# Shaping a minibinder against a GNAT acetyltransferase

The target, a GNAT family acetyltransferase from Nocardioides (possibly one domain of it): MLVELATHENSAHAVQASTEAWRRMLAHPAVVVLIAYVGEQPVGYVSGIRQLNLWVGEDIFAMDDLYVRAKARDRGIGGRLMAALAEFAAESDLLVTWGVREDNDAGHRFYRRLGATLRTKIVASWQPHAYRAYLDARS

The starting design, a 92-residue minibinder: LLKVVAKLVSEFLKSGLGPTLTDDDDDDDDVLIIVLLQAERDGDDVSIVVELRVYPLDDDGPPARYRVVVPGDDDDDDARARAAFARLRPRR

Computed backbone of the complex, before any changes:
């Protein structure tokens, strides 16, 4: 079921995680997943990881993904998911952080309506092939 | 495990807390159910805490909250979902 939502309906992003990887992630104590159902239909979810932020020295909630099916969009499902996340975060006064693509204008408007602060920063990634090449060049 | 969660939601809706919460016919007012999943470690065992928050669409009151702990084993996903549903308890 979850794989069907990821692979067919709306997003290839969740396809990268196997069903077994999802099972392992959900068994991890830091992972929190909220799934919205209307009737028997899952219509959206939000996920993240409660983690110690070394800069702050306190726990934060690093939101990884918020997704609402296109047919359910603009029905308030995203807002309801974020409200439930906020209720969870409030139990420990967690800072909730996440990234959003620069070209996702609808996402920007939605998050600003929640009262979130949006800031631009350069995010770097260092893929294994690249850092392995770096290490090889040094040796 | 995600299949277990989906089946639990399905069983919840089919059995319906309806006989215990309301005896109305479905008047096509679906409720929003948000399922919170979090692992819980109990000594050497790891279990999944499943909390259902049921939000009536026409009411801004507090959501009805139900909680059950599902064992981390992946045996008999359907049987686990039914057993978990039977042990689903309201939470204050």
């Amino acid at each position: 079921m979850l794989v069907e939502l990821a692979t067919h309906e709306n997003s290839a992003h969740a396809v990268q995680a196997s069903t077994e990887a999802w099972r392992r992630m959900l068994a991890h104590p830091a992972v929190v997943v909220l799934i919205a159902y209307v009737g028997e239909q899952p219509v959206g979810y939000v996920s993240g990881i409660r983690q110690l932020n070394l800069w702050v020295g306190e726990d934060i909630f690093a939101m990884d993904d918020l997704y609402v099916r296109a047919k359910a969009r603009d029905r308030g499902i995203g807002g309801r998911l974020m409200a439930a996340l906020a209720e969870f975060a409030a139990e420990s006064d967690l800072l909730v952080t996440w990234g959003v693509r620069e070209d996702n204008d609808a996402g920007h408007r939605f998050y600003r309506r929640l009262g979130a602060t949006l800031r631009t920063k350069i995010v770097a990634s260092w893929q294994p092939h690249a850092y392995r090449a770096y290490l090889d060049a040094r040796s | 495990l995600l299949k277990v969660v989906a089946k639990l939601v399905s069983e919840f809706l089919k059995s319906g807390l309806g006989p215990t919460l309301t005896d109305d016919d479905d008047d096509d007012d679906d409720v929003l159910i948000i399922v919170l999943l979090q692992a819980e470690r109990d000594g050497d065992d790891v279990s999944i805490v499943v909390e259902l928050r049921v939000y009536p669409l026409d009411d801004d009151g507090p959501p009805a909250r139900y909680r059950v702990v599902v064992p981390g084993d992946d045996d008999d996903d359907d049987a686990r979902a039914r057993a978990a549903f039977a042990r689903l308890r309201p939470r204050r």

The site centered on an exposed target strand, V31 to V38, which paired backbone to backbone with the binder's first strand. Beside it lay a target helix carrying R80, L81, A84, E87 and F88, with L26 and A27 at one end of the strand and G39 and E40 at the other.

All structures and binding effects here were computed, not measured. Each mutant was made from the running best, and substitutions always refer to the binder.

## The paired strand and the loop before it

The first mutant was I33V/L36M. Binder I33 made a backbone hydrogen bond with target Y37, and binder L36 rested against target L34 and F88. With these substitutions, the binder was predicted to bind the target much as before, so the starting design stayed. Valine preserved the backbone bond, while methionine kept both nonpolar neighbors and also reached target V32. Both swaps were conservative, which probably explains the tolerance.

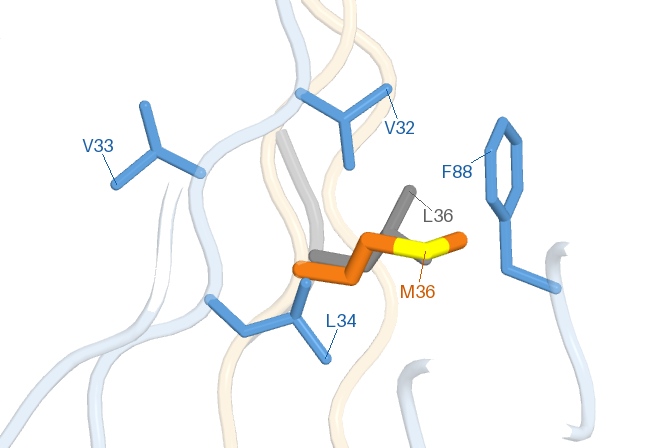
L36M beside target V32, V33, L34 and F88, with the old side chain gray, the new one orange and the target's residues blue. These views use one predicted model apiece and draw its polar contacts as dashes; the description keeps to bonds found in a majority of the models.

In D28Y/V31I/V35A, binder D28 had no steady partner, V31 grazed target Y37 to G39, and V35 paired with target I35 while leaning on Y37. When the three were introduced, predicted binding improved, and this became the running best. Y28 lay against target E40 and hydrogen-bonded to it, I31 formed a backbone bond with target G39, and A35 kept only its backbone pairing. Trading an aspartate near a glutamate for a hydrogen-bond donor makes chemical sense, though no single substitution can take the credit.

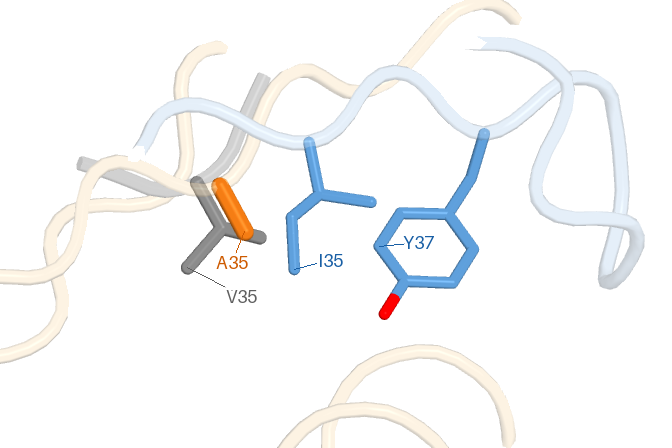
V35A beside target I35 and Y37.

L1M/D29G changed a terminal residue that by then had no steady contact and a loop residue that brushed target V38 and G39. The mutant's computed affinity came out higher, and it was carried forward. Neither position gained a partner, although binder Q38 recovered a contact with target V32. Glycine may have eased the loop's shape, but the contacts leave the gain largely unexplained.

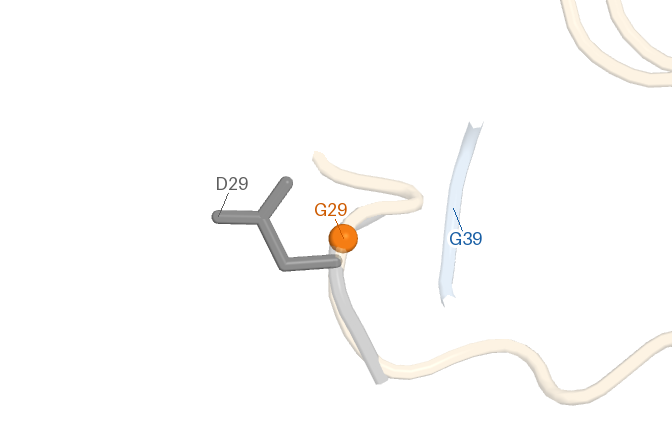
D29G near target G39.

I31A/L36P altered the binder residue bonded to target G39 and the leucine covering target V32, L34 and F88. The prediction was a far looser binder, and the running best stood. A31 retained the backbone bond, but P36 reached only target L34. Proline is short and constrains a strand's backbone, making it the likelier culprit, though the smaller residue at 31 may have contributed.

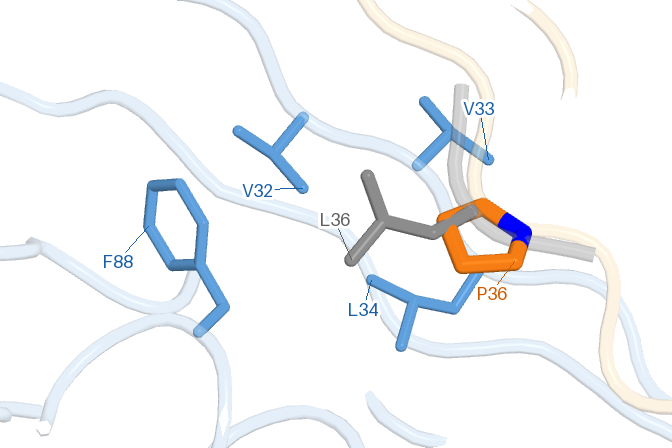
L36P beside target V32, V33, L34 and F88.

## The face toward the target helix

Binder L32 lay against target R80. With L32M, the binder would be expected to hold the target about as well as before, and the leucine stayed. Methionine made the same contact, suggesting that either nonpolar chain can sit along the arginine's aliphatic stem.

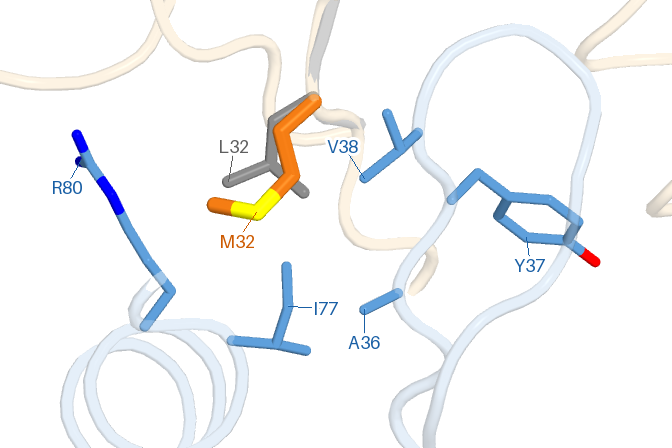
L32M among target A36, Y37, V38, I77 and R80.

L36F put an aromatic ring in place of the leucine touching target V32, L34 and F88. Modelled binding was essentially unchanged, and the mutant was set aside. The ring kept target L34 but exchanged V32 and F88 for A84. Binder R53 lost a hydrogen bond to the target A84 backbone, and binder R65 a salt bridge to target E87. The patch seemed to accept extra bulk without rewarding it.

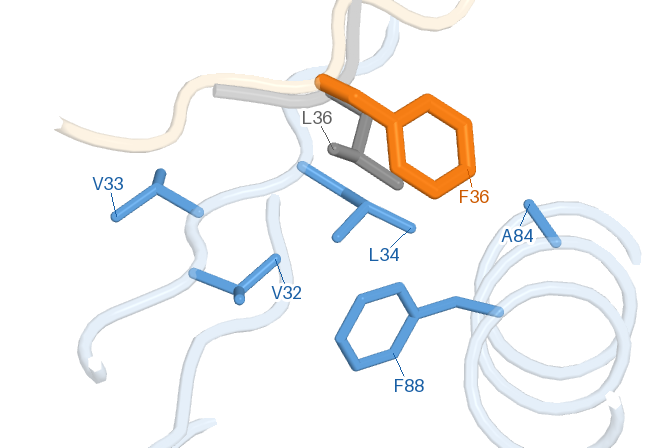
L36F among target V32, V33, L34, A84 and F88.

## Along the target strand

In L13A/Y28N/A35L, binder L13 had covered target G39 and E40, Y28 had engaged E40, and A35 had paired with target I35. Predicted affinity was lower than that of the running best, which was retained. A13 only skimmed E40 and N28 had no steady partner, while L35 added a contact with target Y37. Shortening two side chains around E40 plausibly cost more than the leucine supplied.

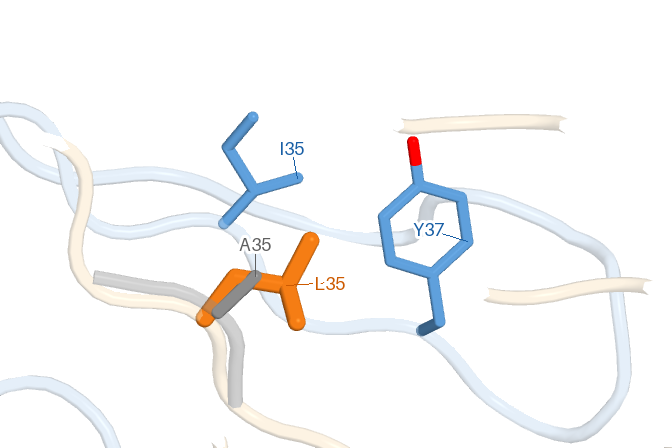
A35L beside target I35 and Y37.

A6L/L37W enlarged two residues. Binder A6 had scarcely reached target Y37, and binder L37 had nestled against target L26 and I35 while pairing with V33. Predicted binding was much weaker, so neither was kept. L6 now touched target Y37, and W37 touched target L26 and V33 but not I35. Binder I48 lost target L26, and binder E51 came close to the like-charged target E91. Either larger side chain may have crowded the interface.

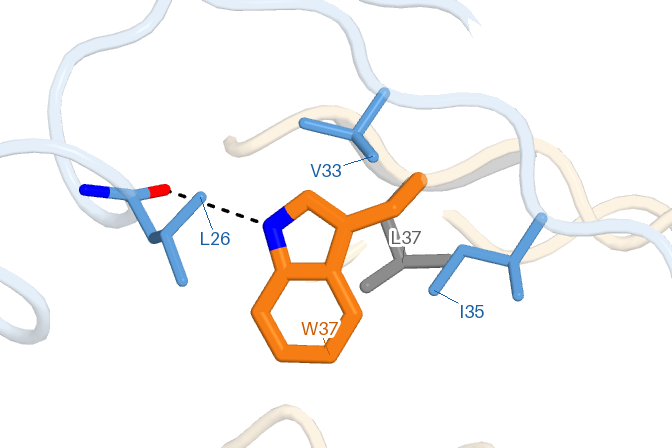
L37W beside target L26, V33 and I35.

L37Y/Q38M replaced that same leucine along with binder Q38, which rested on target V32. With this pair, the binder was predicted to bind less avidly, and the running best was unchanged. Y37 on the binder hydrogen-bonded to the target L26 backbone but left I35, and M38 moved to target F88. Binder V46 and I48 lost target A27 and L26, and binder E51 again approached target E91. Both aromatics at 37 thus coincided with disturbed packing nearby, suggesting limited room, though neither was tested alone.

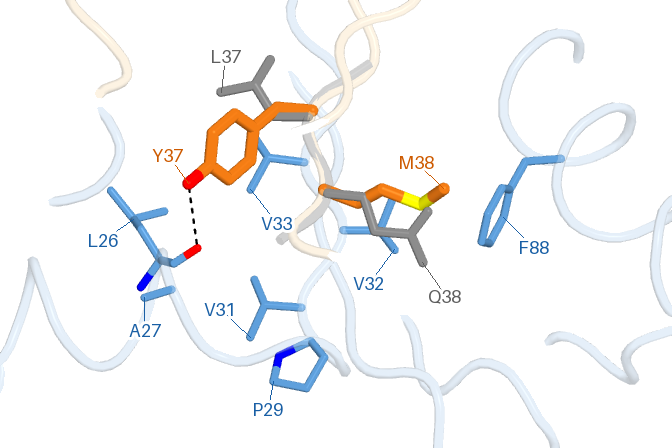
L37Y and Q38M among target L26, A27, P29, V31, V32, V33 and F88.

I31L/A35Q/L36P involved the binder's backbone links to target G39 and I35, plus its cover over target V32, L34 and F88. Once these were introduced, computed binding weakened, and the mutant was dropped. The pose shifted: L31 moved to target I77 and R80, Q35 lay on target L34, and P36 hardly met the target. Binder L32 replaced I33 as the backbone partner of target Y37. The strand had apparently slipped out of register, possibly because of the proline.

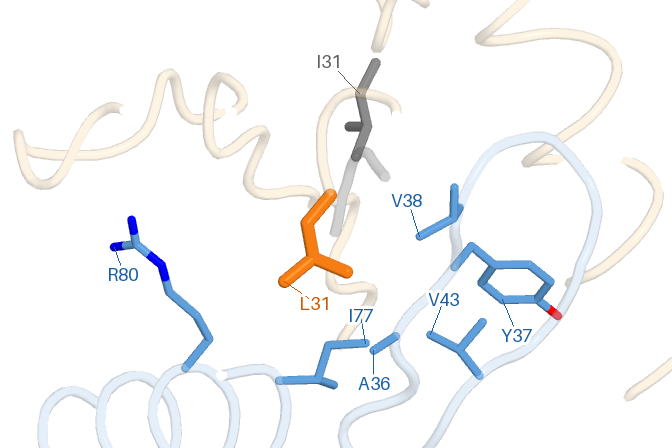
I31L with target A36, Y37, V38, V43, I77 and R80, the old binder laid onto the new pose.

## The rim and outlying positions

Binder A39 sat against target A27. The A39M mutant's predicted affinity matched that of the running best, so alanine remained. Methionine extended to target H28 and P29 as well, but this rim may be too exposed for added contact to pay.

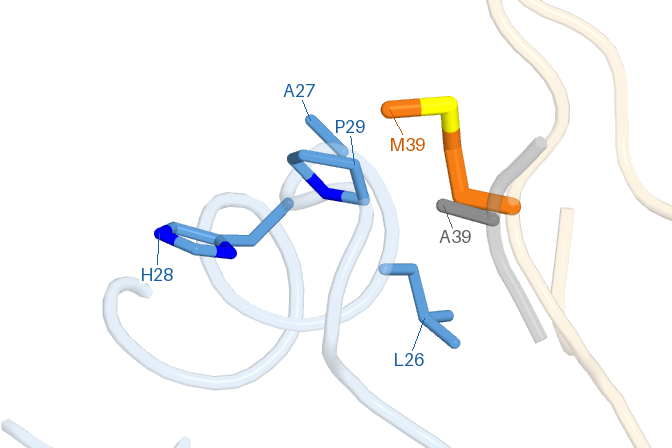
A39M beside target L26, A27, H28 and P29.

D74Y changed a binder loop residue with no steady target contact. It was predicted to bind more tightly and became the running best. The tyrosine had no steady contact either, so the interface offers no explanation. Removing a charge from a very acidic loop might have helped the binder's own fold.

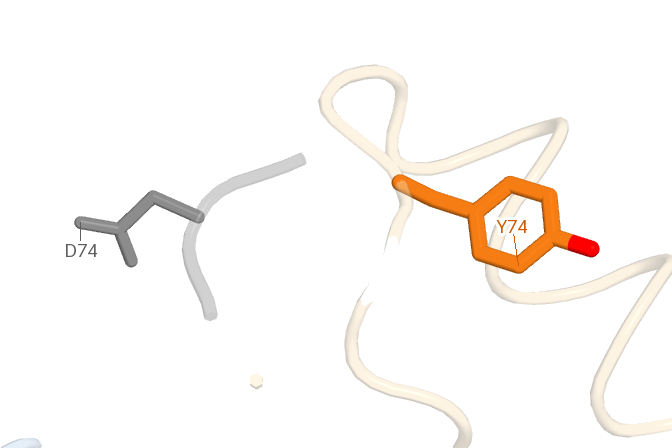
D74Y, with the old binder laid onto the new pose and no target residue close enough to draw.

In A39G/R53E, binder A39 had touched target A27, while R53 had formed a salt bridge with target E87 and a hydrogen bond to the A84 backbone. The resulting binder would likely grip less well, according to the prediction, and was not kept. Glycine made only glancing contacts, and E53 placed a negative charge near E87. Turning attraction into repulsion is the natural explanation, although the lost methyl group may also have mattered.

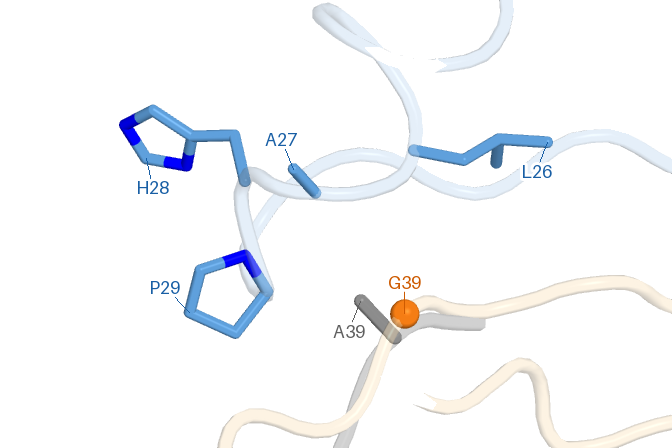
A39G beside target L26, A27, H28 and P29.

## The strand's middle and its surroundings

A35P/V46T/P56M changed binder residues that paired with target I35, touched A27 and grazed R80, respectively. Predicted binding stayed about level, and the running best held. P35 lay against target I35 and Y37 and kept a backbone bond, presumably through its carbonyl, since proline has no amide hydrogen. T46 drew back from target A27, and M56 still only grazed R80. Proline was evidently tolerable at this strand position, at least in this company.

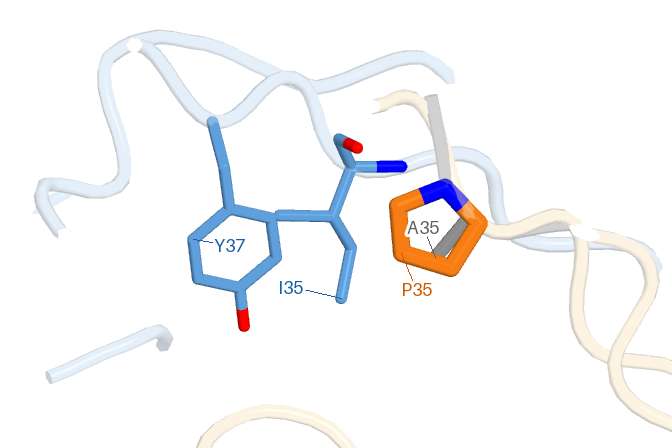
A35P beside target I35 and Y37.

D26G/L36M/A79E combined two binder positions lacking steady contacts with the leucine over target V32, L34 and F88. Modelled affinity rose, and all three were carried forward. M36 touched the same trio, while G26 and E79 had no steady partners. Nearby, binder Y28 regained its hydrogen bond and packing with target E40. Since L36M had appeared in a neutral mutant earlier, a more accommodating loop is one possible cause, but the effects cannot be separated.

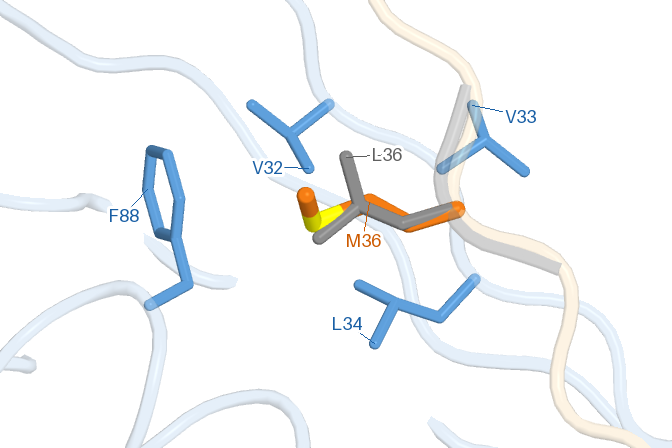
L36M beside target V32, V33, L34 and F88.

## The binder's periphery

Binder R65 had no steady target contact at this stage. R65Y was predicted to be on par with the running best and was not adopted. The tyrosine hydrogen-bonded to target E87, and binder G29 gained a backbone bond with target G39. A polar contact at an exposed edge competes with water, which may explain the lack of benefit.

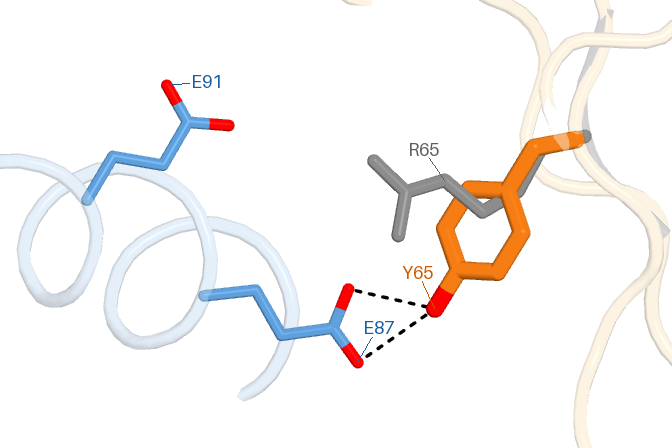
R65Y near target E87 and E91.

Binder L88 also lacked a steady partner. With L88I, the binder was expected to bind the target less avidly, so leucine stayed. Isoleucine made no steady contact either, and binder M1 and L2 actually gained contacts with target L26 and W22. The contacts do not account for the predicted decline.

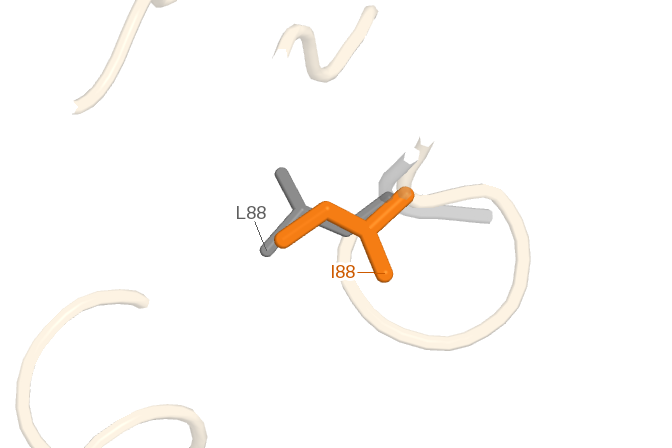
L88I, with no target residue close enough to draw.

## What the target wants

The best design overall carried L1M/D26G/D28Y/D29G/V31I/V35A/L36M/D74Y/A79E. It was predicted to bind far better than the start, with a confidently modelled interface.

Its sequence: MLKVVAKLVSEFLKSGLGPTLTDDDGDYGDILIIAMLQAERDGDDVSIVVELRVYPLDDDGPPARYRVVVPGDYDDDDERARAAFARLRPRR

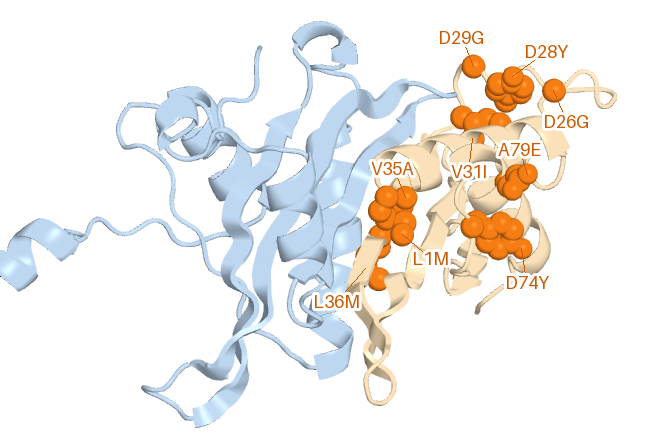
The final complex, with the target pale blue, the binder pale orange and side chains that differ from the start shown as orange spheres.

The predictions favor a binder strand held in register, with backbone bonds from positions 31, 33, 35 and 37 to target G39, Y37, I35 and V33. Nonpolar side chains fill in between: leucine or methionine at 32 against target R80, isoleucine at 34 against target L34, A36, R80, L81 and A84, and leucine or methionine at 36 over target V32, L34 and F88. Alanine suffices at 35, and leucine suits 37, beside target L26.

Around that core, the models favor leucine at 13 and tyrosine at 28 against target E40, and arginine at 53 opposite target E87. Fewer aspartates in the binder's loops also accompanied the predicted gains, even where no direct contact changed.

The predictions argue against proline at 36, aromatics at 37, an acid at 53 and shortened side chains around target E40, though each was seen only alongside other substitutions. Isoleucine at 88 was disfavored on its own, and extra rim contacts from 39 or 65 brought no predicted advantage.